Scientist: The target is a T9SS type A sorting domain-containing protein from Chryseobacterium scophthalmum: MILYNNPNNGNFSLKGNILEKETCTIKLYDMTGKFIHSQTLEKNKSQNIYLKEKLIRGTYMVQVNDSKNNNLANIKMIVKN

The starting antibody Fv is: VH: EVKLVESEGGLVQPGSSMKFSCTASGFTLSDYGMAWVRQVPGKGLEWVANIDEPGGSTDYLDSLKSRFIISRDNAKNILYLQMSSLKSEDTATYYCARKKGFGGFNYWGQGTTLTVSS VL: DIVMTQSQKFMSTSVGDRVSVTCKASQNINSYVAWYQQKPGQSPKALIYSASYRASGVPDRFTGSGSGTDFTLTINNVQSEDLAYFCQQYFSKKYTFGGGTKLEIK

This is the structural model for those sequences.
């Protein structure tokens, strides 16, 4: 599971084989554990995430869950500009 | 000064229903996933249920999911646990807990005791 | 279900000692482990998350280590009020706790 670009401006993409096979979800948190965003990912090779609100610079955590809500990945994301 | 305060516990008979509430203060409830965890006297901790930030996704201990319902009212900063068909094995202290993102529980209520006895 | 095993239910120690509390997972859970302290008549208090990161306000005499299946909470300079410690996994959506380790202070 790869998140790109990293660093980014709050817009990013995910790529992984499981994303082609089943519906997954992402949850975005700041480093204090505050929930920012949740999104369902359709069965595709890559998924683009565009946030309505601009993220401040910093470090975030992206949680990816499978269709049974098991944790597949936790990815550190760095936001610049 | 994060605070979680569970509603008063009680003594009930088997087969009864009961609803706990947990009032949150010092933070915005909708920013955090929440859970209920229980502790049987003299035994360890047992996770009961969790609920995500908007309330759209819930998970339960398998043995409880037919009888227990977790819910939240984010406008009122209140978390709920509705319990039905109570059994003696449900006797425990119930804690309201706040999740640190997808991680562990960084704040706990003081606990409220349910006793199910004939 | 992921079983979290704390093989020592009780440990005898003295004020000022260094004690290691262990926790073993039934499968690889990466570093998705938290540690809690519980005093009699009180609710649990978070000590460590992500196996090694201290929670806010926790003294540095508490340190966590390990990854995969074997995890350790190290307590330096044991105090008279250090009582019970629980590990918890959050790798699975079905959270599970270890059975706990109680320190007996002499």
């Amino acid at each position: 599971m790869i998140l790109y670009n990293n660093p980014n401006n709050g817009n990013f993409s995910l790529k992984g084989n499981i994303l082609e096979k089943e519906t997954c979800t992402i949850k975005l948190y700041d480093m204090t554990g505050k929930f920012i965003h949740s999104q369902t990912l359709e069965k595709n090779k890559s998924q683009n995430i565009y946030l309505k609100e601009k993220l401040i610079r910093g470090t975030y955590m992206v949680q990816v869950n499978d269709s049974k809500n098991n944790n597949l990945a936790n990815i550190k994301m760095i936001v610049k500009n | 000064e994060v605070k979680l305060v569970e509603s008063e516990g009680g003594l009930v008979q088997p087969g009864s229903s009961m609803k706990f509430s947990c009032t949150a203060s010092g933070f915005t409830l909708s920013d955090y996933g929440m859970a209920w965890v229980r502790q049987v006297p003299g035994k360890g901790l047992e996770w009961v249920a969790n609920i995500d930030e908007p309330g759209g996704s819930t998970d339960y201990l398998d043995s409880l999911k037919s009888r227990f319902i977790i819910s939240r009212d984010n406008a009122k900063n209140i978390l709920y646990l509705q319990m039905s068909s109570l059994k003696s094995e449900d006797t425990a202290t119930y804690y309201c807990a706040r999740k640190k993102g997808f991680g562990g529980f960084n704040y706990w209520g003081q606990g409220t005791t349910l006793t199910v006895s004939s | 279900d992921i079983v979290m095993t704390q093989s020592q239910k009780f440990m005898s120690t003295s004020v000022g000692d260094r004690v290691s509390v262990t926790c073993k997972a039934s499968q690889n859970i990466n570093s998705y482990v938290a540690w809690y302290q519980q005093k009699p008549g009180q609710s649990p208090k978070a000590l460590i998350y992500s196996a090694s990161y201290r929670a806010s306000g926790v003294p540095d005499r508490f340190t966590g280590s390990g990854s995969g299946t074997d995890f350790t909470l190290t307590i330096n300079n044991v105090q008279s009020e250090d009582l019970a410690y629980f590990c918890q996994q959050y790798f699975s959506k079905k959270y599970t706790f270890g059975g706990g380790t109680k320190l007996e202070i002499k």

Where is the site?

Colleague: It spans strand residues including Tyr29, Met61, Gln63, Asn65 and Asn74, and loops at Met31 to Phe35 and Asn69 to Asn71. Target residues are unprefixed, while H: and L: mark the antibody's heavy and light chains, each numbered sequentially. All structures and outcomes here are computed, with nothing measured in a lab.

Scientist: Is H:Gly101 to Val, in CDR-H3, predicted to harm or help the complex?

Colleague: Harm it. Neither the start nor this mutant settles into a reliable pose, so contacts cannot say why. The start remains the running best.

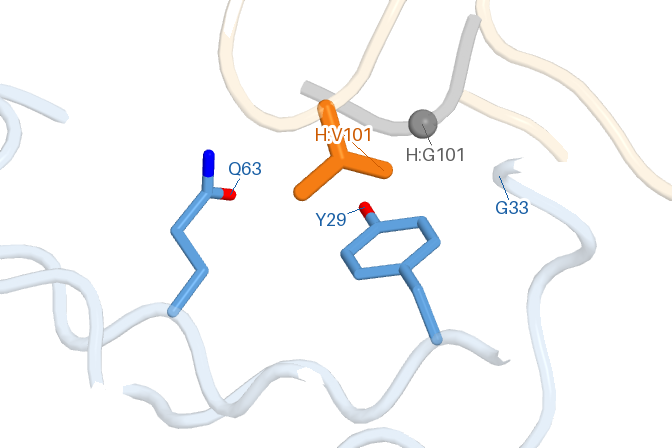
H:Gly101 to Val near Tyr29, Gly33 and Gln63, with the old side chain gray, the new one orange and target residues blue. The close-ups each come from a single predicted structure, whose polar contacts are dashed; the text goes by what most predictions agree on, which may be fewer bonds.

Scientist: In what direction, if any, would L:Tyr32 to Phe in CDR-L1 move predicted binding?

Colleague: Upward. A defined pose emerges, with the ring against Asn71, Leu72, Ala73 and Asn74. Perhaps it sits more easily there without the hydroxyl. This becomes the running best.

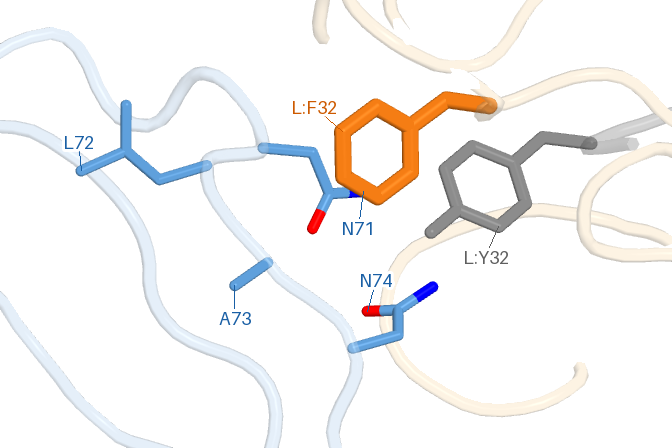
L:Tyr32 to Phe beside Asn71, Leu72, Ala73 and Asn74.

Scientist: Would L:Tyr90 to Thr in CDR-L3 be preferred over the running best?

Colleague: Yes, it is predicted to bind far better, and it is kept. Tyrosine has a backbone hydrogen bond to Asn71, which threonine only grazes. However, H:Gly101 gains a backbone hydrogen bond to Gln63, and H:Phe102 now rests on Tyr29 and Met31. The smaller residue may help indirectly, by letting CDR-H3 settle.

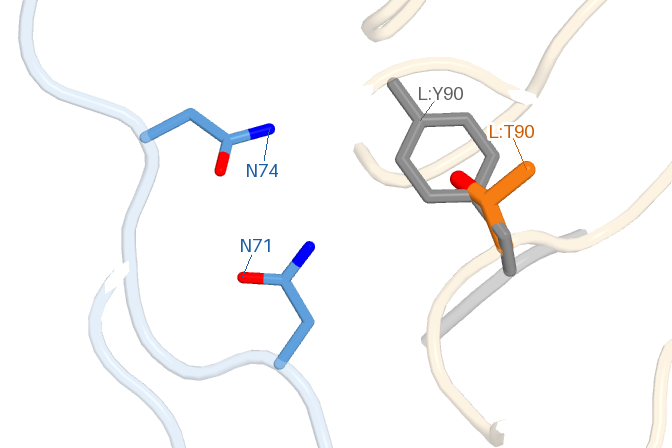
L:Tyr90 to Thr near Asn71 and Asn74.

Scientist: Is the mutant with H:Lys100 to Gln and L:Lys93 to Asn predicted to be the better binder?

Colleague: No, far worse, so both are dropped. H:Lys100 hydrogen-bonds to the Met31 backbone, whereas glutamine merely brushes Thr32 and Gly33, and H:Phe102 leaves Tyr29. Either residue at L:93 lies against Asn69. That suggests trouble in CDR-H3, though the substitutions are not separated.

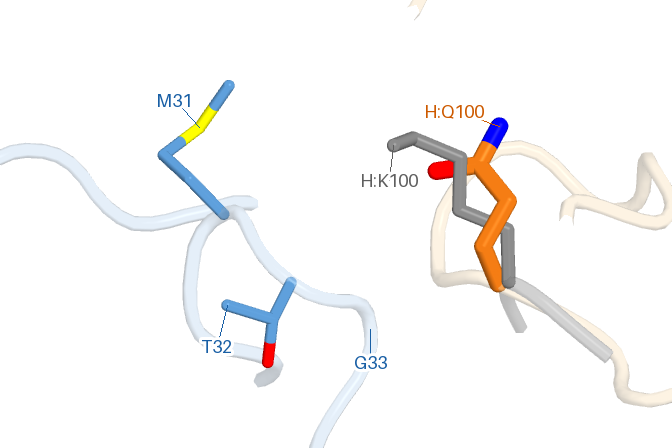
H:Lys100 to Gln near Met31, Thr32 and Gly33.

Scientist: Are L:Phe32 to Asn and L:Ser92 to Thr together expected to be harmful or helpful?

Colleague: Helpful, and both carry forward. The ring's broad packing gives way to an amide that hydrogen-bonds to Asn74 and to Asn71's side chain and backbone. L:Asn30 gains a bond to the Leu72 backbone, while H:Phe102 loses its backbone bond to Asn74. L:92 stays at the edge of Asn70. Amides both donate and accept hydrogen bonds, which plausibly suits this asparagine-rich patch, but the credit belongs to the pair.

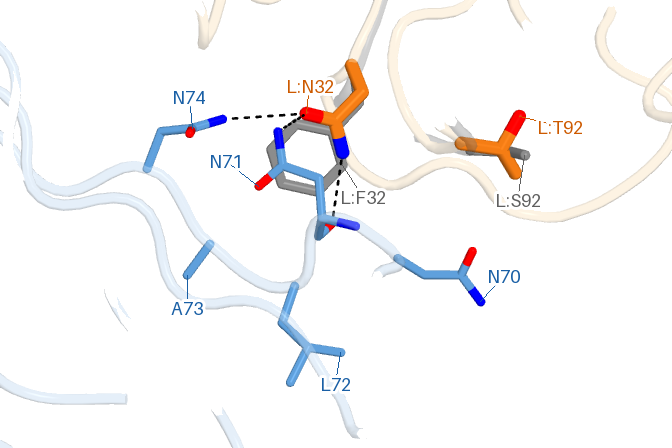
L:Phe32 to Asn and L:Ser92 to Thr beside target residues Asn70 to Asn74.

Scientist: Which way would H:Phe102 to Tyr with L:Phe91 to Tyr move predicted binding?

Colleague: It stays about level, and the running best stands. H:Tyr102 keeps Tyr29 and Met61, trades packing on Met31 for a hydrogen bond to its backbone, and bonds to Asn74 through its own backbone. L:Tyr91 preserves the packing on Asn70 and Asn71 and the backbone pairing with Asn71. The added bonds bring no evident net gain.

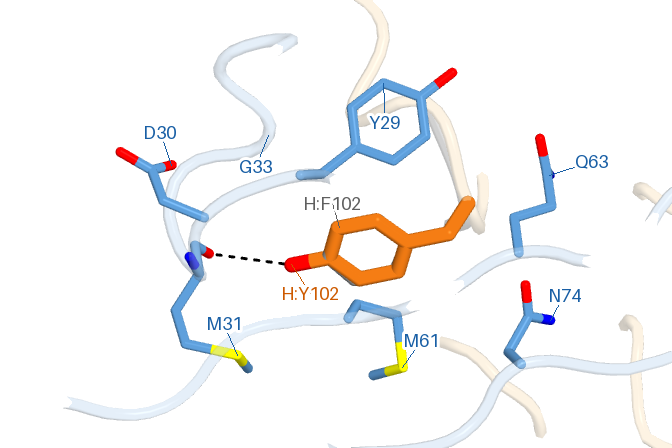
H:Phe102 to Tyr among Tyr29, Met31, Met61 and Asn74.

Scientist: Would L:Ser50 to Ala in CDR-L2 be preferred?

Colleague: No, neither is predicted to bind better, so serine stays. It only skims Asn74, and alanine makes no lasting contact, so there seems little to lose.

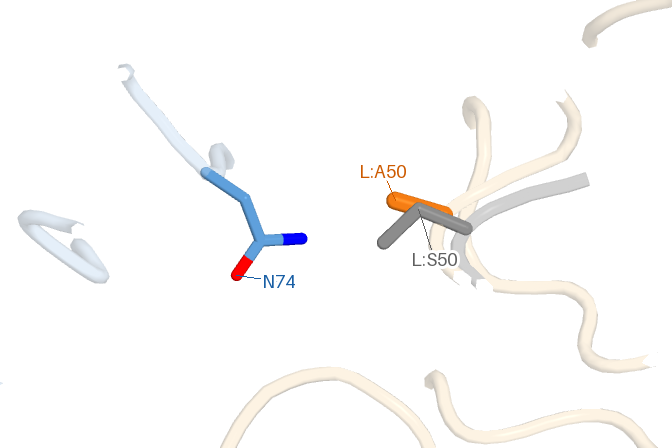
L:Ser50 to Ala near Asn74.

Scientist: Is H:Tyr32 to Gln with H:Glu53 to Ile predicted to be the better binder?

Colleague: No, much worse, and neither is kept. In CDR-H1, glutamine retains the hydrogen bond to Thr32 but covers only Gly33, where the ring covers Thr32, Gly33 and Lys34. In CDR-H2, isoleucine leans on Phe35 as glutamate does. New packing by H:Pro54 on Phe35 and H:Phe102 on Asn74 does not compensate. Losing the ring may be the cost, though losing the charge could also matter.

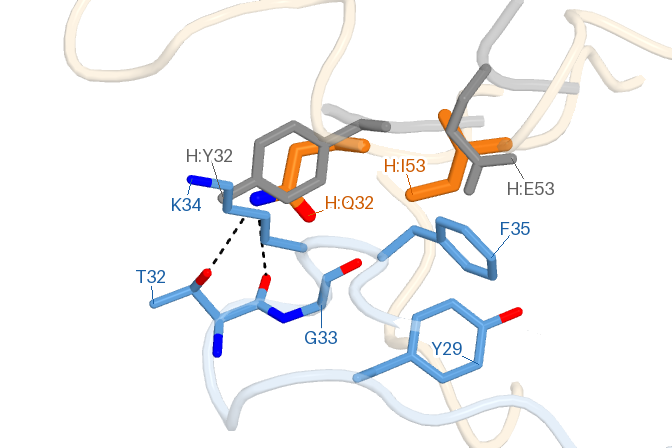
H:Tyr32 to Gln and H:Glu53 to Ile near Thr32, Gly33, Lys34 and Phe35.

Scientist: Do L:Asn32 to Leu and L:Ser50 to Glu harm or help the modelled complex?

Colleague: They harm it greatly and are discarded. Leucine still touches Asn71, but its side chain cannot hydrogen-bond to Asn71 or Asn74. L:Asn30 loses its bond to Leu72, and L:Phe91 its packing on Asn71. The broken network is a likely cause, although glutamate, now against Asn74, may contribute.

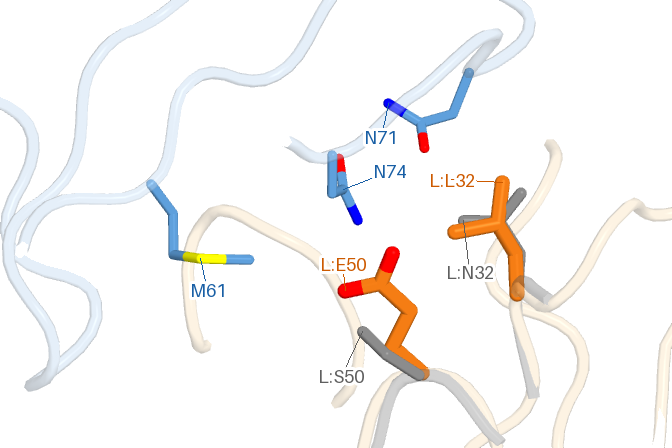
L:Asn32 to Leu and L:Ser50 to Glu near Met61, Asn71 and Asn74.

Scientist: In what direction would L:Lys93 to Thr shift predicted binding?

Colleague: Neither way, so lysine remains. Threonine removes a positive charge near Lys27 but gives up most of the contact with Asn69. L:Asn30 gains a hydrogen bond to Asn71 as L:Asn32 loses one. These changes may simply cancel.

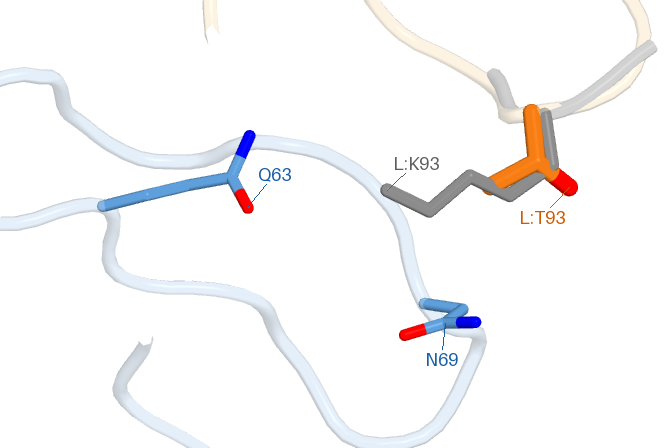
L:Lys93 to Thr near Gln63 and Asn69.

Scientist: Would H:Phe102 to Trp with L:Phe91 to Leu be preferred?

Colleague: No, the running best is predicted to bind far better. Tryptophan keeps Tyr29, Met31 and Met61 and adds Asn74. Leucine holds the backbone pairing and packing with Asn71 but loses Asn70. That loss is a suspect, though this pair alone cannot settle it.

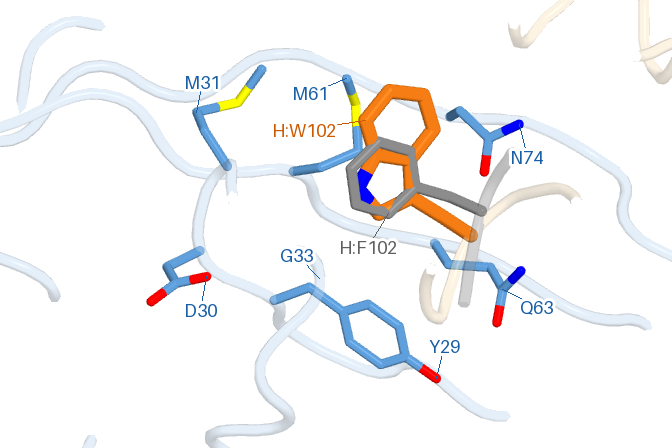
H:Phe102 to Trp among Tyr29, Met31, Met61 and Asn74.

Scientist: Is H:Phe102 to Trp with L:Ser50 to Leu predicted to be the better binder?

Colleague: No, it is comparable, and is not adopted. Tryptophan keeps phenylalanine's packing partners and hydrogen-bonds to the Asp30 backbone. Leucine rests on Asn74, while H:Gly101 loses its bond to Gln63. Tryptophan seems tolerable, pointing to L:Leu91 as the previous mutant's problem.

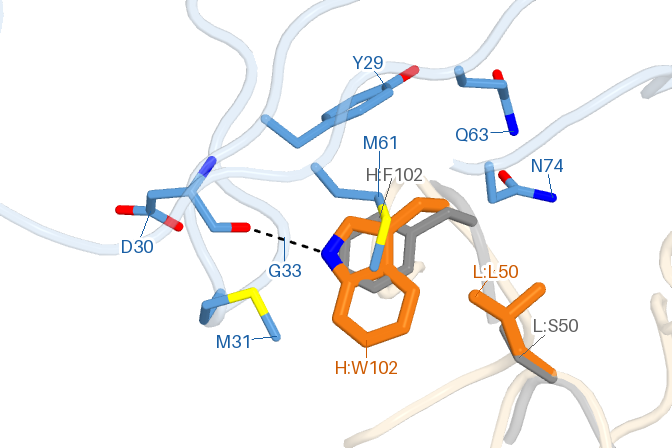
H:Phe102 to Trp and L:Ser50 to Leu near Tyr29, Asp30, Met31, Met61 and Asn74.

Scientist: Is L:Phe91 to Ser expected to be harmful or helpful?

Colleague: Harmful, so phenylalanine stays. The backbone pairing with Asn71 survives, but packing on Asn70 and Asn71 disappears, as does L:Asn32's bond to the Asn71 backbone. Taken with the tyrosine and leucine mutants, this suggests an aromatic ring supports the target loop.

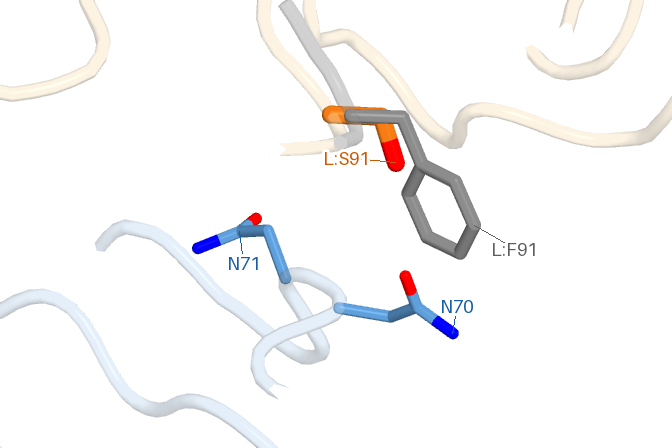
L:Phe91 to Ser beside Asn70 and Asn71.

Scientist: Which way would H:Lys100 to Leu with H:Phe102 to Gln move predicted binding?

Colleague: Upward, giving a new running best. The lysine by now only brushes Met31 to Gly33, and the ring lies on Tyr29, Met31 and Met61. Both new residues bond to Gln63 through their backbones, replacing H:Gly101's bond, and H:Gln102 also hydrogen-bonds to Asn65 and the Asn69 backbone. L:Tyr49 picks up Met31, L:Tyr53 picks up Met61, and L:Asn30 switches from Leu72 to Asn71. CDR-H3 appears to move toward polar partners while the tyrosines cover the methionines. Neither substitution can be credited alone.

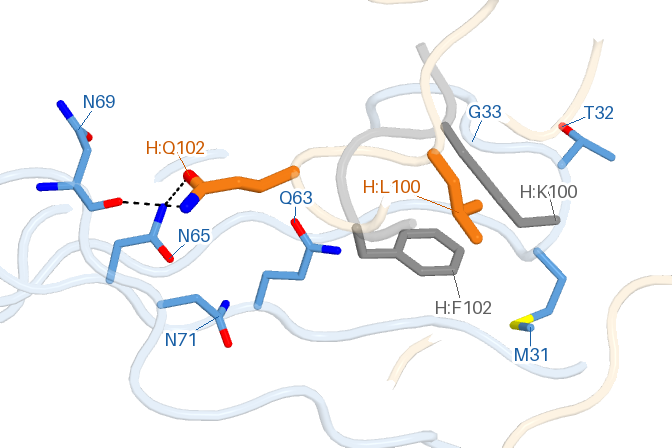
H:Lys100 to Leu and H:Phe102 to Gln near Met31, Gln63, Asn65 and Asn69.

Scientist: Would L:Asn32 to Tyr be preferred over the running best?

Colleague: No, it is predicted to bind worse, so asparagine stays. The ring spreads over Asn71 to Asn74 and bonds to the Asn74 backbone, but the hydrogen bonds to Asn71 vanish. H:Leu100 trades its Gln63 bond for packing on Thr32, and L:Tyr49 leaves Met31, although L:Ser50 gains a bond to Asn74. A compact amide seems to fit better than broader packing.

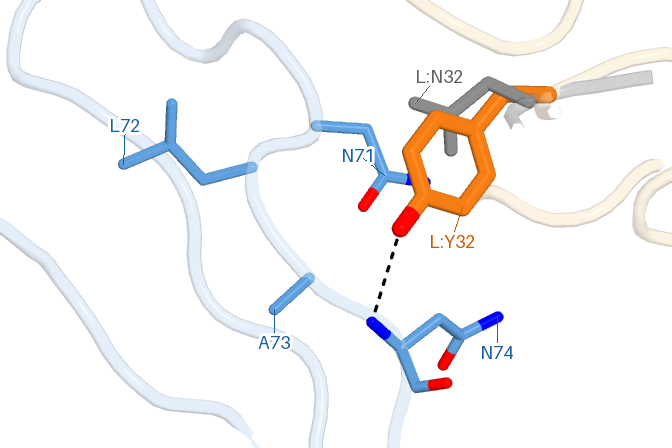
L:Asn32 to Tyr beside Asn71, Leu72, Ala73 and Asn74.

Scientist: Which design is best overall?

Colleague: The one with H:Leu100, H:Gln102, L:Asn32, L:Thr90 and L:Thr92. It has a confident modelled interface and is predicted to bind far better than the start: VH: EVKLVESEGGLVQPGSSMKFSCTASGFTLSDYGMAWVRQVPGKGLEWVANIDEPGGSTDYLDSLKSRFIISRDNAKNILYLQMSSLKSEDTATYYCARKLGQGGFNYWGQGTTLTVSS VL: DIVMTQSQKFMSTSVGDRVSVTCKASQNINSNVAWYQQKPGQSPKALIYSASYRASGVPDRFTGSGSGTDFTLTINNVQSEDLAYFCQQTFTKKYTFGGGTKLEIK

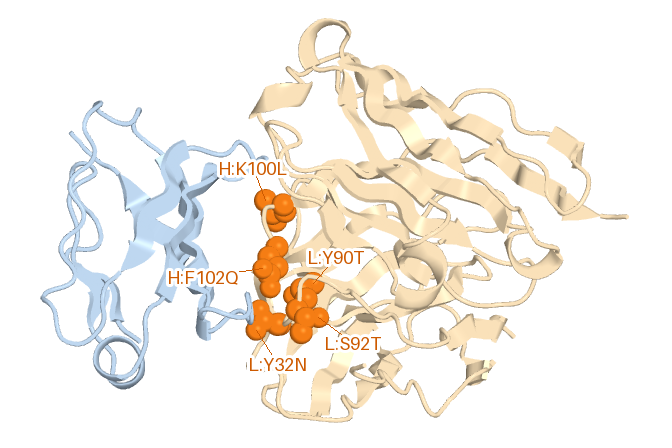
The final complex, with the target pale blue, the binder pale orange and side chains that differ from the start as orange spheres.

Scientist: What does this target want from a binder?

Colleague: The predictions favor amides facing its asparagines: L:Asn32 at Asn71 and Asn74, and H:Gln102, paired with H:Leu100, at Asn65 and Asn69, with CDR-H3's backbone engaging Gln63. They favor aromatic rings at L:91 against Asn70 and Asn71, and probably at H:32 over Thr32 to Lys34, plus threonine over tyrosine at L:90. In the final model, L:Tyr49 and L:Tyr53 cover the methionines, H:Asp31 forms a salt bridge with Lys34, and H:Arg98 and H:Asn106 hold the Thr32 backbone, though none of these is varied.

L:50 and L:93 tolerate some change without predicted gain. The predictions argue against bulky or purely hydrophobic residues in place of L:Asn32, against losing the ring at L:91 and, on evidence from the starting design only, against valine at H:101.